# Antibody swaps against the U-box domain of ubiquitin conjugation factor E4 A

The target is the U-box domain of ubiquitin conjugation factor E4 A from Pongo abelii.

Target sequence: DACDEFLDPIMSTLMCDPVVLPSSRVTVDRSTIARHLLSDQTDPFNRSPLTMDQIRPNTELKEKIQRWLAERKQQ

Starting antibody Fv, numbered sequentially along each chain: VH: QVQLQESGPGLVKPSQTLSLTCSFSGFSLSTSLMGVGWIRQPSGKGLEWLAHIVSGVIRAYNPSLKSRLTISKDTSKNQVSLKITSVTAADTAVYFCARVNLQDQALDSWGQGTLVTVSS VL: DIQMTQSTSSLSASVGDRVTITCRASQSIGKSLNWYQQKPGKAVKLLIYWASSLGSGVPSRFSGSGSGTDYTLTISSLQQEDFATYFCQQFDVNGSTFGQGTKLEIK

Here is the predicted structure of the unmutated complex.
């Protein structure tokens, strides 16, 4: 029942710490991209070089997810 | 074996909404870095990319048409649908669906296409 | 938006000729460039992906090259079955653009 926007596009799980990949501009969960970068130092969506220090939080999406979770708790 | 097939109404009146369905087999949209894209070709003209959905959740649209396009999925039926609102004669074309393979960054398997005519 | 230009819309050639088809991007696209073949009555076929990688089952007489903004498809010795329309495509997860096509005709 979670919105597709809230799901990690690789794992299909609710994101806990959404981060933006700078080259592809795709948002994934931090844990997902951290695991990918252990074996392949590229953006998985366009093959551009990528290292962990280039990744930036998606704070707007994180706040939306946290608000959605808080609303479910009150129900 | 990957197969895709388009289905659509054939004829649509101007101002109505055009609905197309791509039925596919041999892959899944869920977590596979695979997707489905929609491309059209007016008679005697080139290919125009319309939209795609990748990894089941990432949607992209042709910016010149974005306000009129909606791509949706039904994962249990292996179907992806495209709606185009407010059609005109300019939307008359053969419509194709194709598999997006993110590993290759390409459309590696295409349907045969379905003709849609917008006419009174 | 990225524009893809195939400056030649139609090209005439004979069986056995070496044929080159060009495609230019409005900005650098990082080799995310594909080539497709379209024949009447047949499904569109991926020939080349990632600028130079050969698609599945594609004969070795087809090759692709280029980087930045300038890309080419080459057929080293043209066969009868190669008369078709050829499209380049820039691919990105956020959107894609095709060139206008080049029709390769019998001279």
């Amino acid at each position: 029942d979670a919105c597709d926007e809230f799901l990690d596009p690789i794992m299909s799980t609710l994101m806990c710490d959404p981060v933006v990949l700078p080259s592809s501009r795709v948002t994934v969960d931090r844990s997902t991209i951290a695991r990918h970068l252990l074996s392949d130092q590229t953006d998985p969506f366009n093959r551009s070089p990528l290292t962990m220090d280039q990744i930036r939080p998606n704070t707007e999406l994180k706040e939306k997810i946290q608000r959605w979770l808080a609303e479910r708790k009150q129900q | 074996q990957v197969q895709l097939q388009e289905s659509g109404p054939g004829l649509v009146k101007p101002s109505q909404t055009l609905s197309l369905t791509c039925s596919f087999s041999g892959f899944s949209l869920s977590t596979s870095l695979m997707g489905v894209g929609w491309i059209r070709q007016p008679s005697g003209k080139g290919l125009e990319w319309l939209a795609h959905i990748v990894s089941g959740v990432i949607r992209a649209y042709n910016p010149s048409l974005k306000s009129r396009l909606t791509i949706s999925k039904d994962t249990s039926k292996n179907q992806v649908s495209l709606k185009i609102t407010s059609v005109t004669a300019a939307d008359t074309a053969v419509y194709f669906c194709a598999r997006v393979n993110l590993q290759d960054q390409a459309l590696d398997s295409w349907g045969q296409g379905t003709l849609v005519t917008v006419s009174s | 938006d990225i524009q893809m230009t195939q400056s030649t819309s139609s090209l005439s050639a004979s069986v056995g000729d070496r044929v080159t088809i060009t495609c230019r991007a409005s900005q650098s696209i990082g080799k995310s460039l594909n080539w497709y073949q379209q024949k009447p009555g047949k499904a569109v076929k991926l020939l080349i992906y990632w600028a130079s990688s050969l698609g599945s089952g594609v004969p070795s007489r087809f090759s692709g090259s280029g980087s930045g903004t300038d890309y080419t498809l080459t057929i080293s010795s043209l066969q009868q079955e190669d008369f078709a329309t050829y499209f380049c495509q820039q691919f990105d997860v956020n959107g894609s653009t095709f060139g206008q096509g080049t029709k390769l005709e019998i001279k």

All structures and outcomes are computed rather than measured, with each effect drawn from a comparison of predicted interfaces.

## Heavy I58K

What happens when lysine replaces heavy I58, in CDR-H2 of the starting design?

Prediction: A large loss. The isoleucine rests against target P9, V26 and F45, whereas the mutant cannot be placed on the target with confidence. This nonpolar patch probably offers nothing to offset burying a charge. The start remains the best design so far.

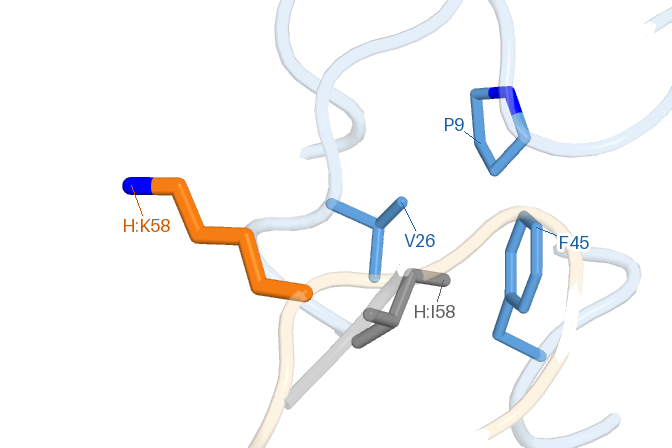
Heavy I58K overlaid on the earlier design's pose near target P9, V26 and F45, with the old side chain gray, the new one orange and target residues blue. Throughout, dashed lines are the polar contacts of just the one model drawn; some don't hold up in repeat predictions, and the text doesn't count them.

## Heavy S32P and V57I

How does the start respond to heavy S32P in CDR-H1 together with V57I in CDR-H2?

Prediction: The pair brings a gain, and both swaps carry forward. Heavy S32 has no stable contact, while proline meets target I10. Heavy V57 touches target D4 and P9, and isoleucine touches L7 and P9. Added nonpolar contact is a plausible cause, though neither swap can be credited alone.

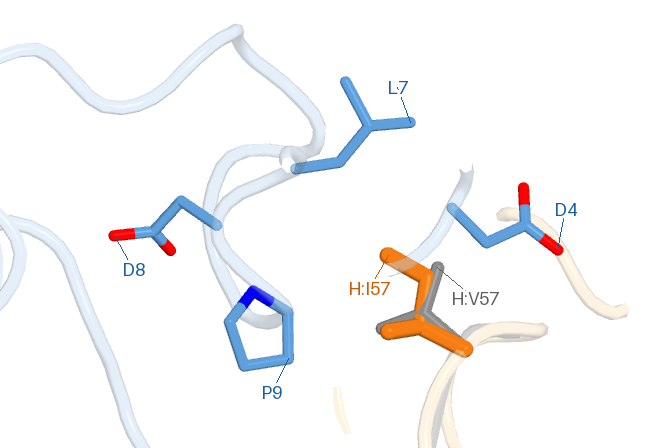
Heavy V57I beside target D4, L7, D8 and P9.

## Light W50Y

Does it matter whether light position 50, in CDR-L2, holds tryptophan or tyrosine?

Prediction: Essentially no change. Either ring lies against target R47, suggesting that the smaller aromatic face serves this arginine about as well. Tryptophan stays.

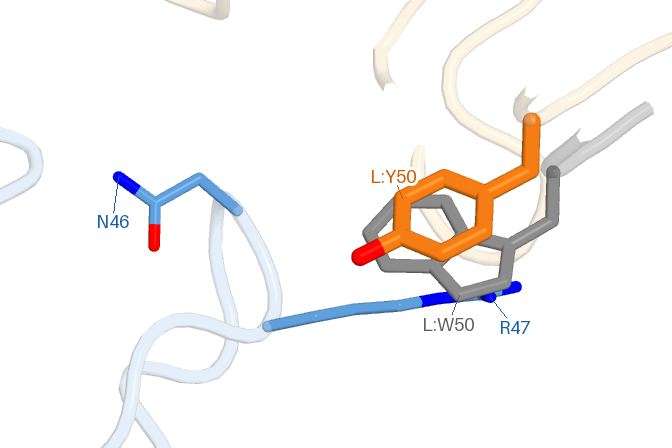
Light W50Y with target N46 and R47.

## Light N94S

What follows from shortening light N94, in CDR-L3, to serine?

Prediction: A loss, so asparagine is retained. It forms a hydrogen bond to the backbone of target S24, while serine finds no lasting partner. Serine is also polar, but probably too short to bridge the gap.

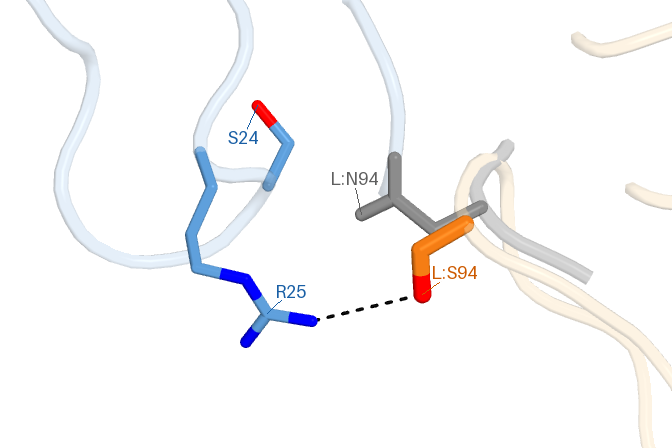
Light N94S near target S24 and R25.

## Heavy I58L

How does leucine compare with its isomer, isoleucine, at heavy position 58?

Prediction: Leucine gives a gain and joins the best design so far. Both side chains sit against target P9, V26 and F45, so the contacts alone do not explain the difference. Branching farther from the backbone may fit this hydrophobic patch more comfortably.

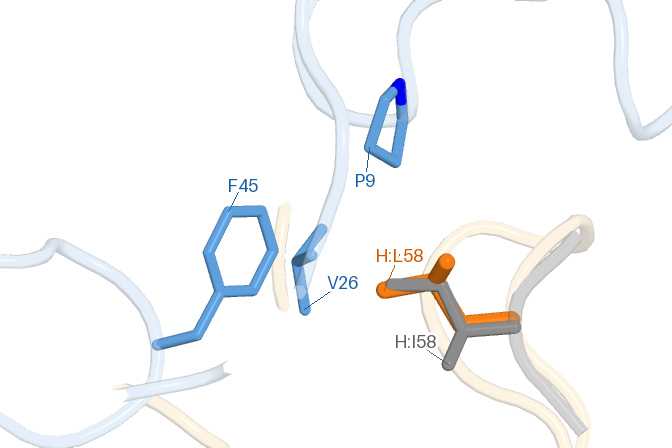
Heavy I58L with target P9, V26 and F45.

## Heavy S55R

What does arginine do in place of heavy S55, in CDR-H2?

Prediction: It causes a large loss and is dropped. Serine hydrogen-bonds to the backbone of target P9. Arginine keeps that bond, leans on P9, and adds bonds to target S12 and the I10 backbone. Elsewhere, heavy I57 reaches target S12 and light V93 reaches target V26, but heavy P32 leaves target I10. Despite the added contacts, the bulk may disturb the fit around this target loop.

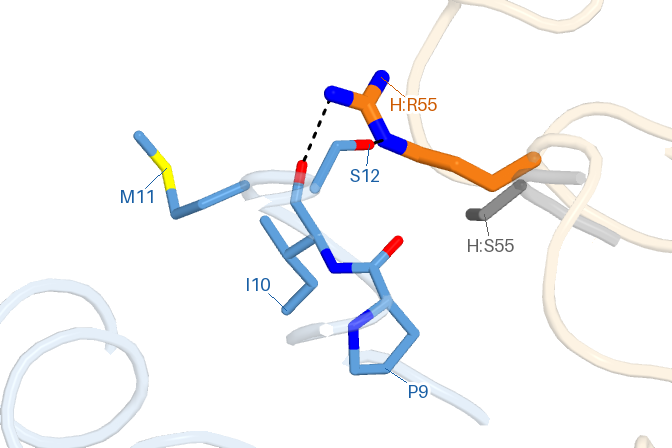
Heavy S55R alongside target P9, I10, M11 and S12.

## Heavy L102I

In CDR-H3, what is the effect of turning heavy L102 into isoleucine?

Prediction: A gain, making this mutant the best design so far. Both residues contact target F45, and heavy I57 now also touches target S12. Different branching against the aromatic ring may let the interface settle more closely.

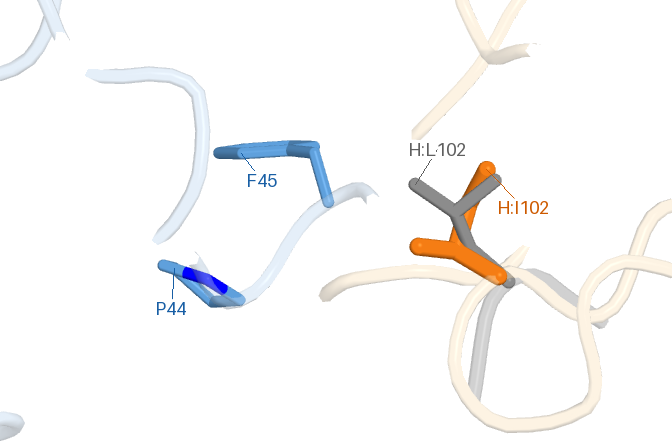
Heavy L102I next to target P44 and F45.

## Heavy R59N

How does the design fare with asparagine replacing heavy R59, in CDR-H2?

Prediction: The loss is large, and arginine stays. Its salt bridge to D4, in a target helix, disappears, and the shorter, neutral asparagine makes no stable contact. Heavy P32 also loses target I10, and heavy I57 loses target D4 and L7, suggesting that the charge pair steadies neighboring contacts.

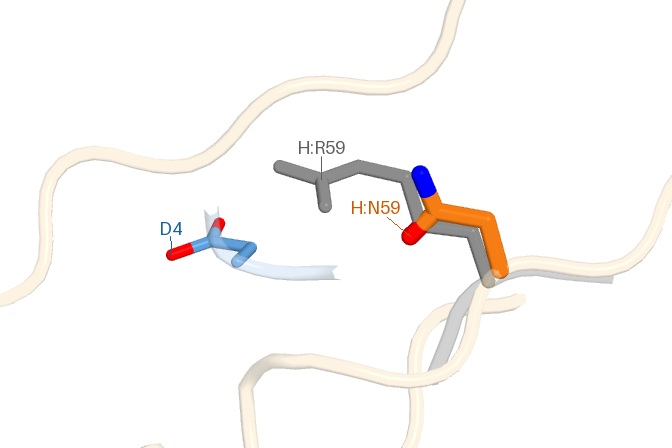
Heavy R59N with target D4.

## Heavy I57V and L58I

What if heavy positions 57 and 58 both return to their starting residues?

Prediction: Together they produce a large loss, and neither is kept. Heavy I57 spans target D4, L7, P9 and S12, whereas the smaller valine reaches only D4 and P9. Heavy position 58 keeps the same partners. Reduced coverage of the target loop may contribute, but this mutant cannot separate the swaps.

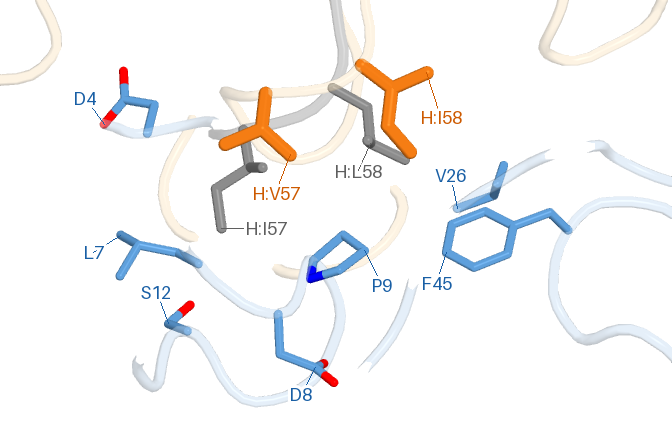
Heavy I57V and L58I among target D4, L7, P9, S12, V26 and F45.

## Light V93W

What comes of enlarging light V93, in CDR-L3, to tryptophan?

Prediction: A loss, so valine remains. Tryptophan trades valine's contact with target F45 for contact with V26 and a hydrogen bond to the S24 backbone, while light N94 loses its own bond there. Heavy Q105 picks up target N46, and heavy I57 loses target S12. The large ring seems to displace useful interactions.

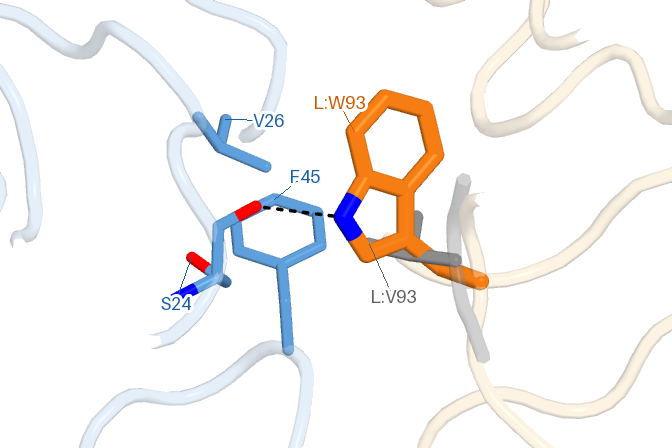
Light V93W near target S24, V26 and F45.

## Heavy L58I

What does heavy L58I do on its own?

Prediction: It gives a loss, and leucine stays. Target P9, V26 and F45 remain the partners, again pointing to side-chain shape. The loss is smaller than with heavy I57V included, which suggests that heavy I57 makes its own contribution.

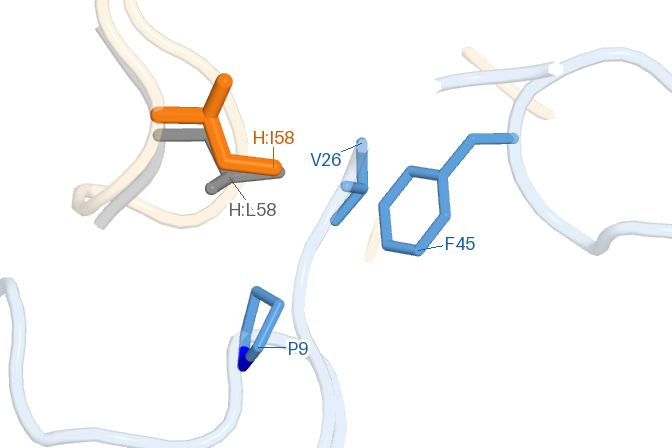
Heavy L58I beside target P9, V26 and F45.

## Light L33V

Does swapping light L33, in CDR-L1, for valine shift the outcome?

Prediction: The mutant comes out about level and is not adopted. Neither residue has a consistent target contact, which probably explains why this conservative swap matters so little.

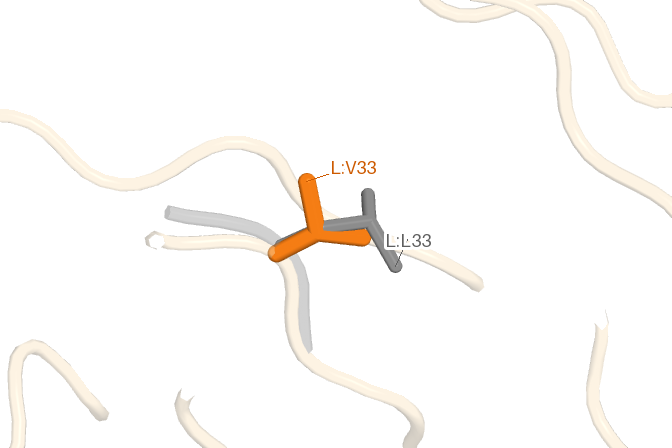
Light L33V, with no target residue near enough to draw.

## Heavy S55L

How does nonpolar leucine fare at heavy position 55?

Prediction: A large loss results, so serine is kept. Serine sits against target P9 and bonds to its backbone, while leucine has no hydroxyl and only grazes it. Light V93 gains target V26, but heavy P32, I57 and L58 lose target I10, S12 and P9, respectively. As with arginine, crowding is a likely cause.

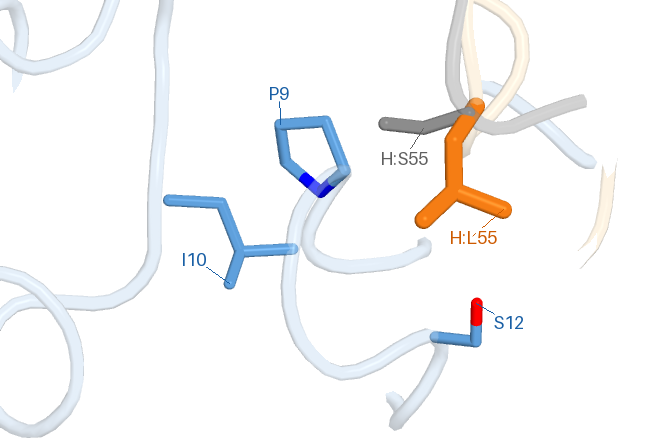
Heavy S55L with target P9, I10 and S12.

## Heavy I57T and R59S

What happens when heavy I57T and R59S put small hydroxyl side chains into CDR-H2?

Prediction: This mutant shows a large loss and is set aside. Threonine bonds to the target D4 backbone and touches D4 and E5, but gives up L7, P9 and S12. Serine makes no lasting contact, and target D4 loses its salt bridges to both heavy R59 and framework residue heavy K73. Given heavy R59N, the missing charge probably accounts for at least part of the loss.

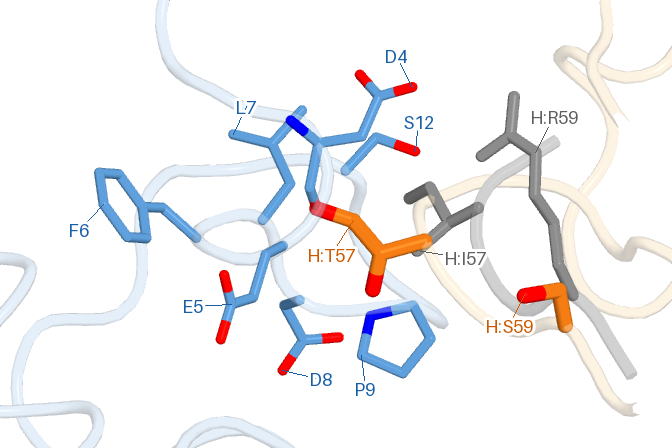
Heavy I57T and R59S along target D4 through P9 and S12.

## Heavy Q105V and light V93M

What is the result of combining heavy Q105V, in CDR-H3, with light V93M?

Prediction: A large loss, and neither swap carries forward. Heavy Q105 hydrogen-bonds to the target F45 backbone, which valine's side chain cannot do, and the valine merely brushes target R47. Methionine keeps the light chain's contact with target F45 and adds V26, while heavy I57 loses target S12. The missing bond is a plausible cause, but neither swap is tested alone.

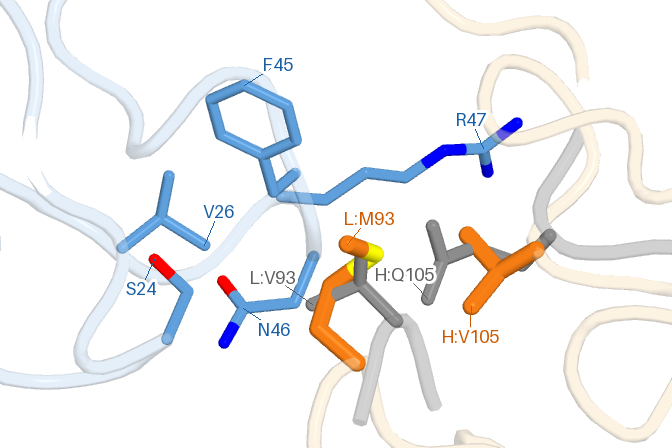
Light V93M and heavy Q105V around target S24, V26, F45, N46 and R47.

## Heavy G56W and D104Y

How does the design take two aromatic swaps, heavy G56W in CDR-H2 and D104Y in CDR-H3?

Prediction: The outcome is a loss, and both are dropped. Before and after, heavy position 56 only skims target D4, and heavy position 104 only skims target R47. Heavy Q105 gains target N46, while heavy I57 loses target S12. The rings add little contact, and these shifts do not clearly explain the loss.

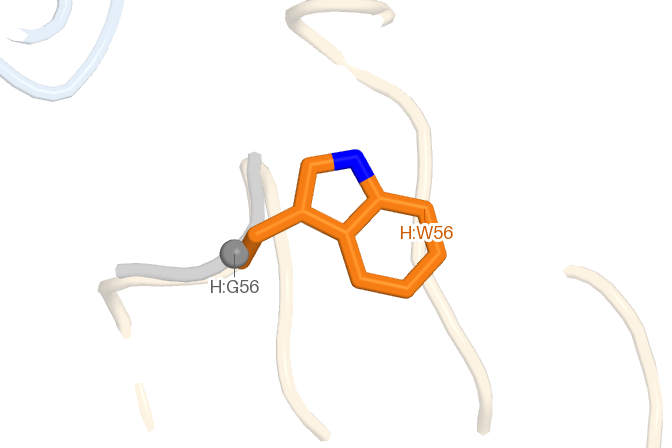
Heavy G56W, with no target residue close enough to show.

## Heavy S55Y

What if heavy S55 becomes tyrosine, which carries its hydroxyl on a ring?

Prediction: Tyrosine brings a large loss, leaving serine in place. It meets target F45 instead of touching and bonding to P9. Heavy P32, L33 and I57 lose target I10, F45 and S12, respectively. Charged, aliphatic and aromatic replacements all fare poorly, so size is the likeliest shared problem.

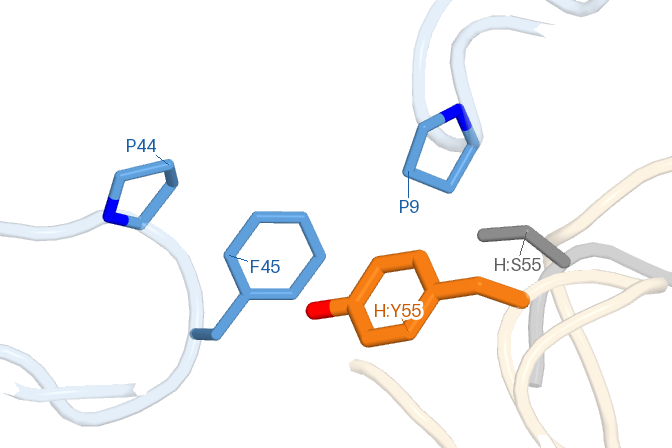
Heavy S55Y near target P9, P44 and F45.

## Heavy P32S and I102L

What follows when heavy positions 32 and 102 revert to serine and leucine?

Prediction: A large loss, so both reversions are discarded. Proline rests on target I10, whereas serine only brushes P9 and I10. Heavy position 102 contacts target F45 either way. The earlier single swap favors isoleucine there, and proline may contribute too, though it is never tested alone.

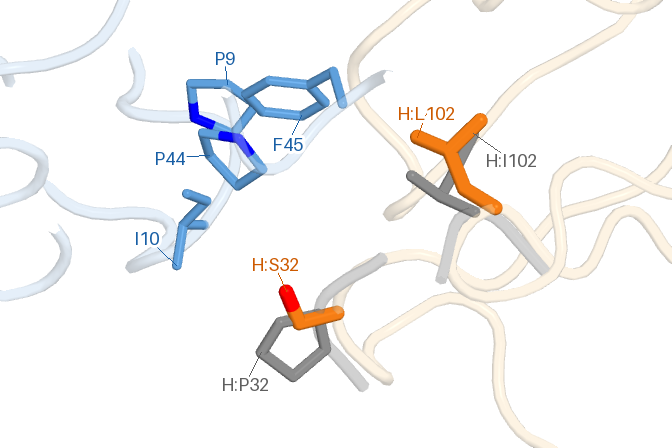
Heavy I102L and P32S with target P9, I10, P44 and F45.

## The resulting design

The best design overall carries heavy S32P, V57I, I58L and L102I, for a large predicted gain over the start and a confidently modelled interface.

Final sequence: VH: QVQLQESGPGLVKPSQTLSLTCSFSGFSLSTPLMGVGWIRQPSGKGLEWLAHIVSGILRAYNPSLKSRLTISKDTSKNQVSLKITSVTAADTAVYFCARVNIQDQALDSWGQGTLVTVSS VL: DIQMTQSTSSLSASVGDRVTITCRASQSIGKSLNWYQQKPGKAVKLLIYWASSLGSGVPSRFSGSGSGTDYTLTISSLQQEDFATYFCQQFDVNGSTFGQGTKLEIK

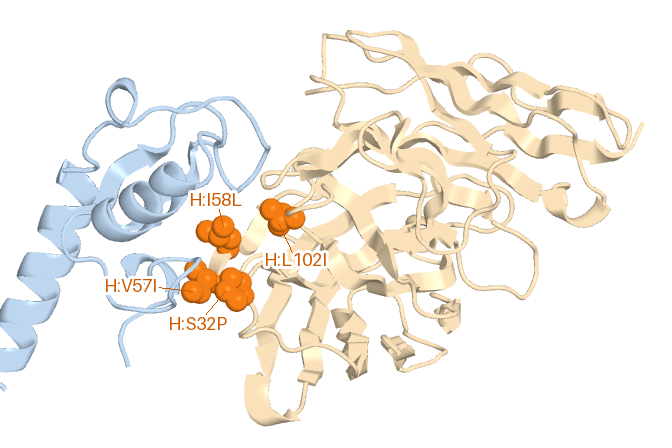
The whole final complex, with the target pale blue, the binder pale orange and side chains that differ from the start as orange spheres.

## What this target wants from a binder

The predictions favor closely fitted nonpolar side chains over target L7, P9, I10, V26 and F45. That means leucine at heavy 58, isoleucine at heavy 102 and, on less direct evidence, isoleucine at heavy 57 and proline at heavy 32. Heavy L33 and light V93 complete the cover of target F45, and either tryptophan or tyrosine at light 50 suits target R47.

Around this core, the predictions favor a long, positive side chain at heavy 59, paired with target D4 alongside heavy K73. Heavy S55, heavy Q105 and light N94 supply hydrogen bonds to the target backbone at P9, F45 and S24, respectively, while the heavy Q103 backbone bonds to target R47.

They argue against bulk at heavy 55, lysine at heavy 58, tryptophan at light 93, shortening light N94 and removing the charge at heavy 59. Extra contacts appear to offer little when they disturb those already in place.